Scientist: The surface this binder covers is largely hydrophobic, formed by helices, strands and loops of an animal NAD-dependent glycerol-3-phosphate dehydrogenase.

The target is: MAAPNKVCIIGSGNWGSAIAKIVGANATQNPKFDDTVKMWVFEEMVNGRKLTEVINTDHENVKYLPGHMLPANVLAVPDLVEASSDADILVFVIPHQFVGKVCDTIKGKIKSDALGISLIKGVDEGPDGLRLISDVIQEKLGITMSVLMGANIANEVADEKFCETTIG

The starting 66-residue minibinder is: MDKVVLVDEDGNKYELPMDGPTIEIKDGILYVRYYDEDEEEEKEEKFKTEMFMKILERAIEIRDRR

Computed backbone of the complex, before any changes:
Amino acid sequence: MAAPNKVCIIGSGNWGSAIAKIVGANATQNPKFDDTVKMWVFEEMVNGRKLTEVINTDHENVKYLPGHMLPANVLAVPDLVEASSDADILVFVIPHQFVGKVCDTIKGKIKSDALGISLIKGVDEGPDGLRLISDVIQEKLGITMSVLMGANIANEVADEKFCETTIG
Amino acid sequence: MDKVVLVDEDGNKYELPMDGPTIEIKDGILYVRYYDEDEEEEKEEKFKTEMFMKILERAIEIRDRR
């Protein structure tokens, strides 16, 4: 029996927090997932408190998803390597301009068999023209990437089919 | 500006900004409310939350076959 999969959400905007709420609520009910869902939260002060402390104590991202309680098993982690190093699944929910720095920070410090999932369709300019953000992440980290909301993946999700090619 | 592309069970695609929308999750439905600048009106989109979990479970299953 394989160990439960650990999920890390890389990003804490309104989408990152929404995904963390969904995954957190479902992880405790599914033996395939570890109960703890880590969310990398860029540390900032909100009304004199660290945002990570607000989330971990009050279970609410008061800045980016106010009015929504996060499950208690969602753990805000300010250190990117600490958040991601033991993850089996990395969910990337960050603006594309930060992808390079995030990848440089965690390169060589995450599990080699981790699966990456990008929840955004995006392109960036590369030496040979436009590139998918998922391709950039795969090139930098060497992990299998899927694009949840990309054209190919989006069509298969709409048909409730899962394409094995989306894993890599 | 980055966008999120969501696809419902019927294949409809919704391009939403990464920031700005109001999000509510209730009874397994993700509600997304935003102002559509092209049509100059408020919009509400609804998505089943199980879609996200099905994708994660499938990815695990494929990896575990290896």

How do they fit together?

Colleague: The binder's sheet gathers around target W15, while its helix lies along target I22, F33 and L148. Nothing here is measured; structures and outcomes are all predictions. Mutations are always in the binder, and each step is compared with the incumbent, the best design so far.

Scientist: Binder I25 rests on target A18, K21 and I22, and binder I60 on target N5, F33 and I89. What's the binding outcome of I25V with I60L?

Colleague: A large predicted improvement, making this the incumbent. Both positions keep their partners, and V25 adds a backbone hydrogen bond to target K21. The binder shifts, and its K3 and V5 pair backbone to backbone with target K121 and L119. That strand pairing may explain the gain, though neither mutation can be credited alone.

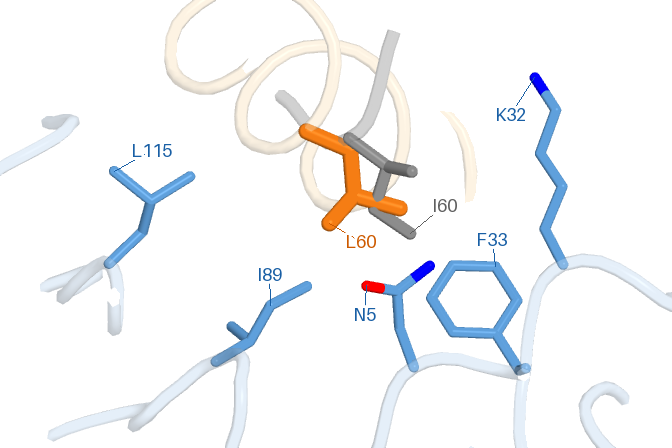
I60L beside target N5, F33 and I89, with the old side chain gray, the new one orange and target residues blue. Only one of the repeated predictions is pictured each time, with dashes for its possible hydrogen bonds; the discussion ignores those that don't recur across predictions.

Scientist: Binder loop residue D2 hydrogen-bonds to target H96 and touches I120, while the binder's helical K54 has no steady partner. What happens to binding if we go with D2E and K54Q?

Colleague: Predicted binding gets much weaker, and no reliable pose emerges. Glutamate keeps the charge but is longer, which might spoil the hydrogen-bond geometry at H96.

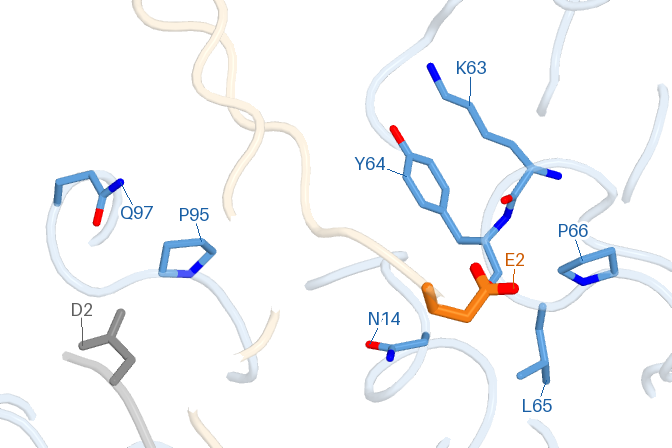
D2E laid onto the incumbent's pose, near target N14, P95 and Q97.

Scientist: Binder V4, on the first strand, leans on target W15. Does V4I together with D2E and K54Q hurt binding?

Colleague: Yes, it is predicted to hurt badly, again leaving the placement uncertain. The larger side chain at position 4 fails to rescue the other two mutations, and its own effect stays hidden.

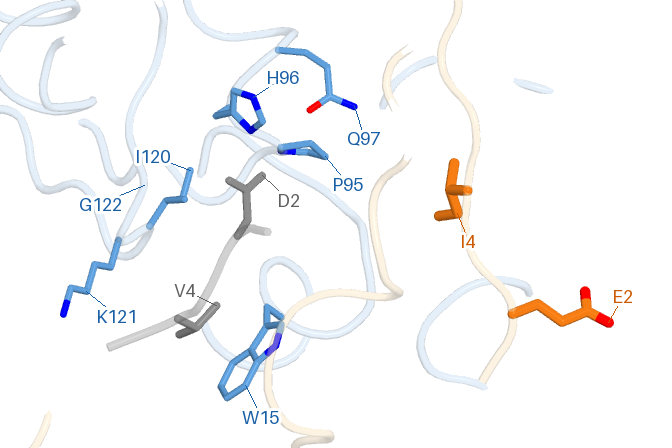
D2E and V4I laid onto the incumbent's pose, near target W15, H96 and I120.

Scientist: In the binder's helix, F52 sits against target I19, I22 and V23. Binder E57 hydrogen-bonds to target N30, forms a salt bridge with K32 and touches F33. Is F52L with E57S likely to gain or lose affinity?

Colleague: It is expected to lose a great deal, with no dependable pose to inspect. Leucine may underfill the hydrophobic patch, and serine cannot supply the salt bridge; either could be responsible.

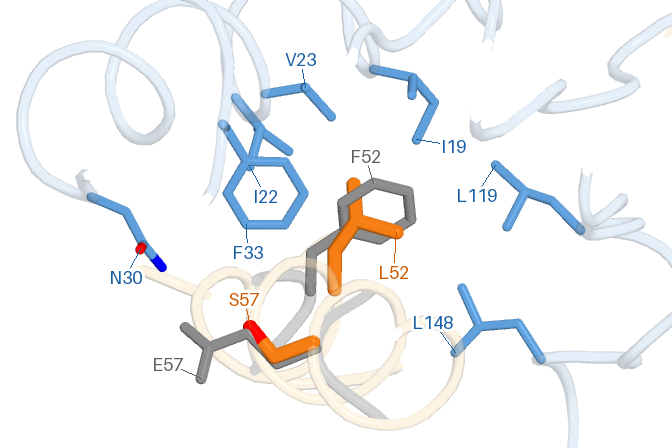
F52L and E57S with target I19, I22, V23 and N30.

Scientist: Further along, binder A59 grazes target L115, I117 and S146, and binder L60 meets target N5, F33 and I89. Should A59L with L60I be considered a gain-of-binding variant?

Colleague: No, it loses heavily in the prediction and cannot be placed with confidence. Since the starting design accommodates I60, I suspect leucine at 59 crowds the helix against the target.

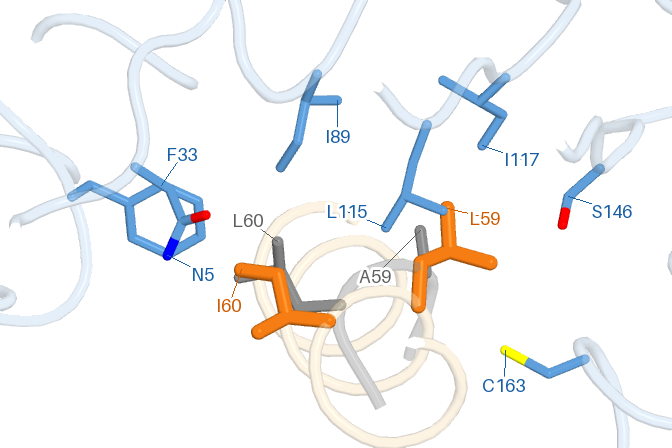
A59L and L60I with target F33, I89, L115 and I117.

Scientist: Binder loop residue P21 touches target W15 and makes a backbone hydrogen bond to N14. The binder's helical I55 contacts target L148. What's the outcome of P21N with I55Y?

Colleague: A predicted improvement, and both carry forward. Binder N21 hydrogen-bonds to target N14. Y55 spreads over target I117, V147, L148 and M149, hydrogen-bonding to S146 and the backbone of V147 and L148. A ring with a polar tip plausibly suits this mixed surface, although the asparagine may contribute too.

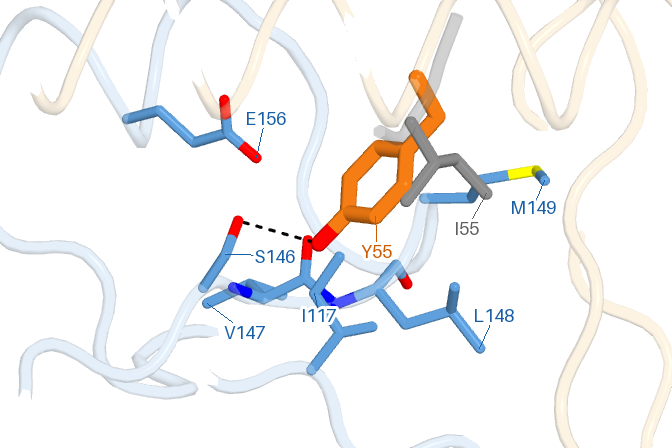
I55Y with target I117, S146, V147, L148 and M149.

Scientist: Binder P17, on the second strand, has a backbone hydrogen bond to target W15, and the binder's helical L56 touches target F33. What happens with P17I and L56F?

Colleague: Modelled binding weakens. F56 reaches target V23 and I117 as well as F33, but position 17 loses its hold on W15. Proline may shape the backbone for that bond, or phenylalanine may fit awkwardly despite its reach.

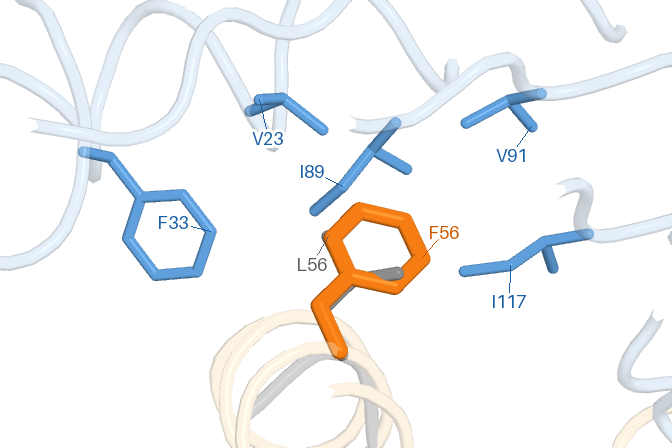
L56F with target V23, F33, I89 and I117.

Scientist: Near the binder's end, R63 brushes target N5, D88, D113 and L115, and binder R66 just reaches target T144. Does R63E with R66W hurt binding?

Colleague: No, predicted binding is essentially unchanged, so the incumbent stays. E63 settles against target L115 and T144, while W66 finds no steady partner. These lightly engaged arginines apparently contribute little in this pose.

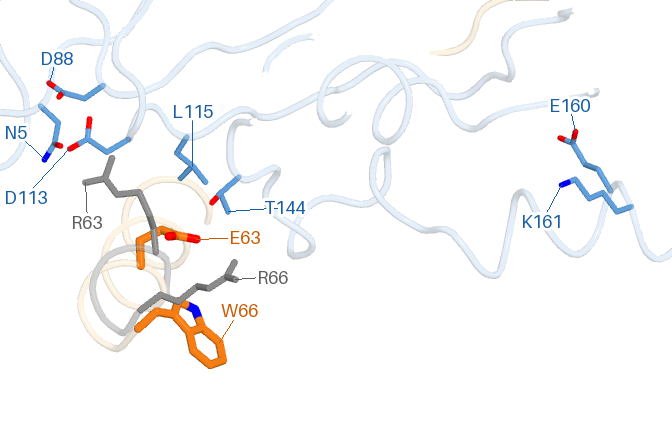
R63E and R66W with target N5, D88, L115 and T144.

Scientist: Binder V4 touches target W15, and binder K54 remains unengaged. On the third strand, V25 contacts target A18, K21 and I22, with a backbone hydrogen bond to K21. Is the combination of V4I, V25I and K54Q likely to gain or lose affinity?

Colleague: It is predicted to gain, and becomes the incumbent. I4 touches target L119 as well as W15, I25 keeps its packing without the hydrogen bond, and Q54 stays free. The pose shifts, bringing binder I23 to target A18, L65 and H68. Fuller hydrophobic packing is a plausible cause. With V4I and K54Q tolerated here, D2E looks the likelier source of the earlier losses.

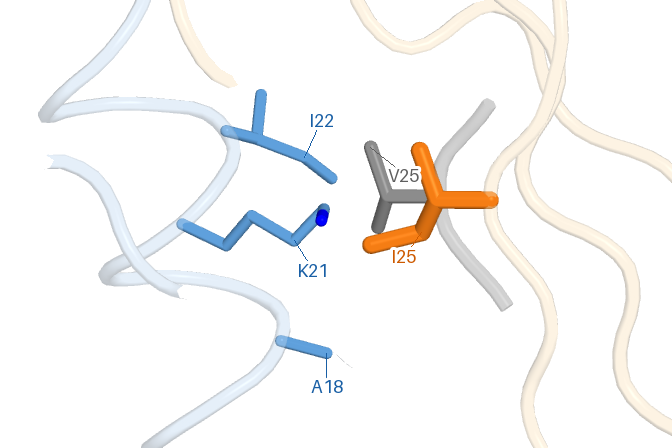
V25I with target A18, K21 and I22.

Scientist: Binder Y55 now lies on target L119 and L148, while binder R63 hydrogen-bonds to target N5 and touches L115. Should Y55F with R63F count as a gain of binding?

Colleague: No, it is a computed loss. In a shifted pose, F55 meets target I117, L148, M149 and I153, and F63 meets target L115, T144 and F162. However, the N5 bond disappears and binder A59 leaves target L115 and I117, so the helix may be seated less well.

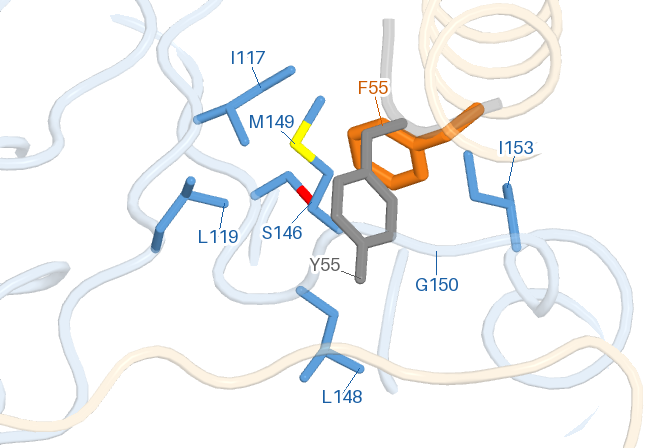
Y55F with target I117, L119, L148 and I153.

Scientist: Binder N21 hydrogen-bonds to target N14, binder E24 on the third strand touches target H68, and the binder's helical R58 skims target S146 and V147. What's the outcome of N21Y, E24S and R58L?

Colleague: A large reduction in predicted binding. The binder moves and L58 finds target V157, but Y21 and S24 have no steady contacts. The added hydrophobic contact probably cannot replace the interactions with N14 and H68.

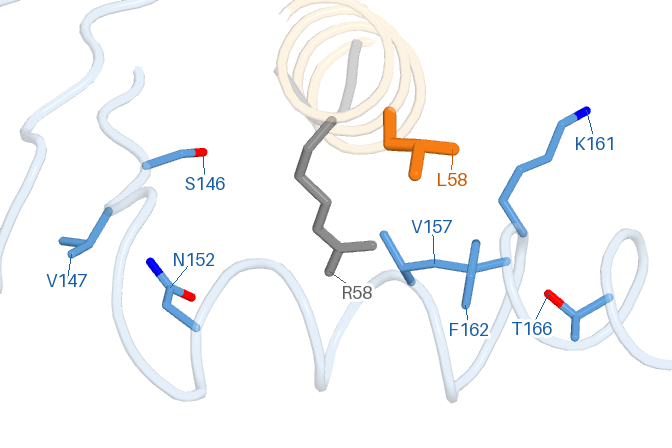
R58L with target S146, V147 and V157.

Scientist: Binder loop residue M18 rests on target I94 and P95, and binder R58 still skims target S146 and V147. What happens with M18L and R58H?

Colleague: Binding is predicted to weaken. L18 retains only P95, H58 has no steady partner, and binder I23 loses its backbone bond to target H68. Methionine's longer, flexible chain may follow this target loop better, though its effect isn't isolated.

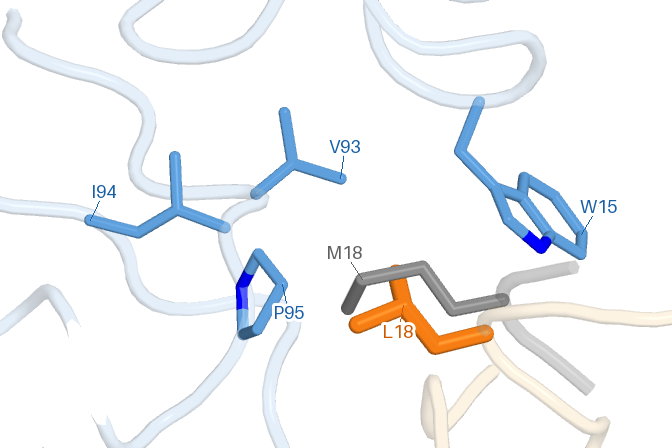
M18L with target W15, V93, I94 and P95.

Scientist: Binder Y55 covers target L119 and L148, and binder L60 touches target N5, K32, F33 and I89. Does Y55I with L60I hurt binding?

Colleague: Yes, it hurts in the prediction. The pose changes, I55 moves to target M149 and G150, and I60 lacks the K32 contact. Isoleucine branches close to the backbone and may fill these sites less well.

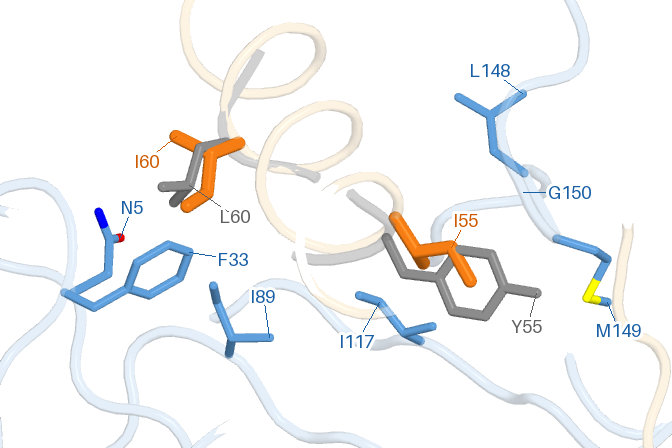
Y55I and L60I with target F33, I89, M149 and G150.

Scientist: Binder V5 pairs with the backbone of target L119 and touches K121 and L148. Binder R58 lightly contacts target S146 and V147. Is V5R with R58K likely to gain or lose affinity?

Colleague: It is expected to lose affinity. R5 keeps the backbone bond and K121, but the binder shifts, its positions 5 and 7 both leave target L148, and K58 is unengaged. Arginine probably suits neither the hydrophobic leucine nor the positive lysine.

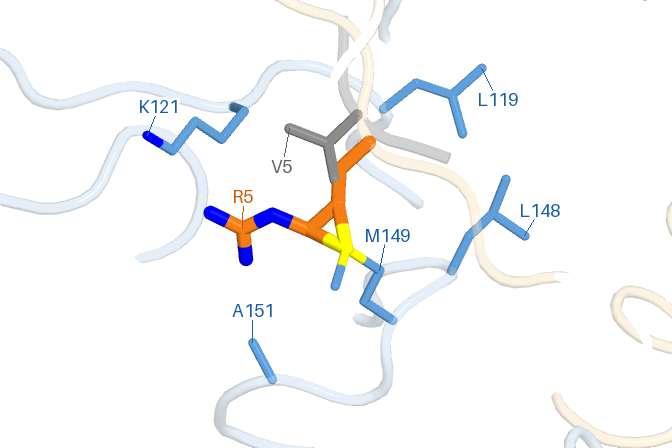
V5R with target L119, K121 and L148.

Scientist: In the binder's sheet, V7 contacts target L148 and M149, and binder L16 contacts target W15. Binder F52 sits on target I19 and I22. Would V7A, L16M and F52E make a gain-of-binding variant?

Colleague: No, predicted binding falls sharply. M16 keeps W15, but A7 only grazes M149 and E52 retains just I22. As the pose moves, binder Y55 leaves target L119 and L148. Burying a charge among hydrophobic residues is a likely cost, perhaps compounded by the smaller alanine.

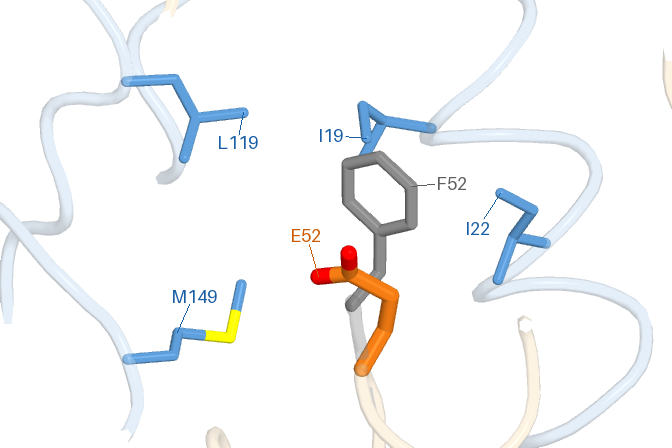
F52E with target I19, I22, L119 and M149.

Scientist: Binder D2 touches target P95 and hydrogen-bonds to H96, while binder I4 lies against target W15 and L119. What's the outcome of D2T with I4M?

Colleague: A large predicted reduction, which the local contacts don't explain: T2 keeps the H96 bonds, and M4 keeps its partners and adds target V93. Elsewhere, binder V7 loses target L148, and binder L56 loses target V7 and I89, hinting at a looser overall fit.

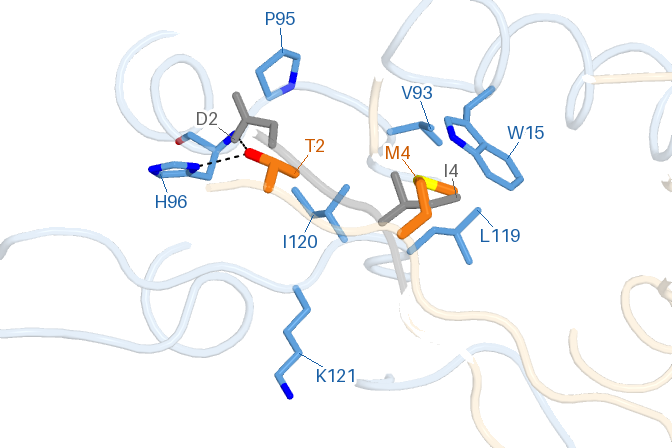
D2T and I4M with target W15, V93, H96 and L119.

Scientist: Which design comes out best overall?

Colleague: The incumbent from the V4I, V25I and K54Q step, predicted to bind far better than the start, with a confidently modelled interface. It carries V4I, P21N, K54Q, I55Y and I60L, with position 25 back to isoleucine.

Its sequence is: MDKIVLVDEDGNKYELPMDGNTIEIKDGILYVRYYDEDEEEEKEEKFKTEMFMQYLERALEIRDRR

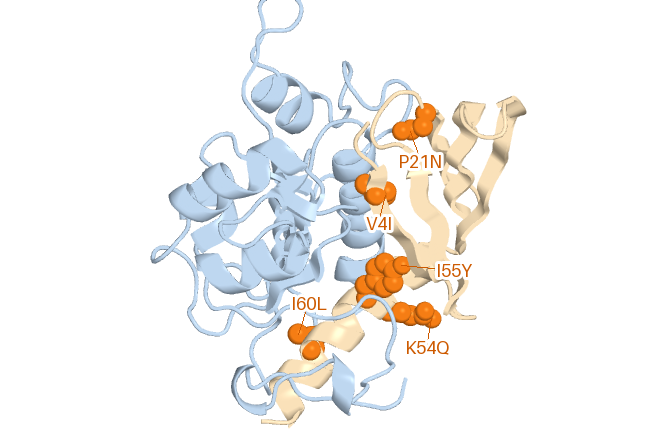
The whole final complex, target pale blue and binder pale orange, with side chains that differ from the start as orange spheres.

Scientist: So what does this target want from a binder?

Colleague: The predictions favor a first strand paired with target L119 and K121, with branched hydrophobic residues at binder positions 4, 5 and 7 covering target W15 and L148. On the binder's helix, they favor aromatic F52 and Y55, leucines at 56 and 60, and a small A59. Around that core, they favor keeping binder P17 and M18, with polar D2, N21 and E57 facing target H96, N14 and K32, respectively.

They disfavor charge at binder positions 5 and 52, bulk at 59, and trading polar contacts at the rim for extra hydrophobic ones. Because the mutations come in groups, each single-position preference remains an inference.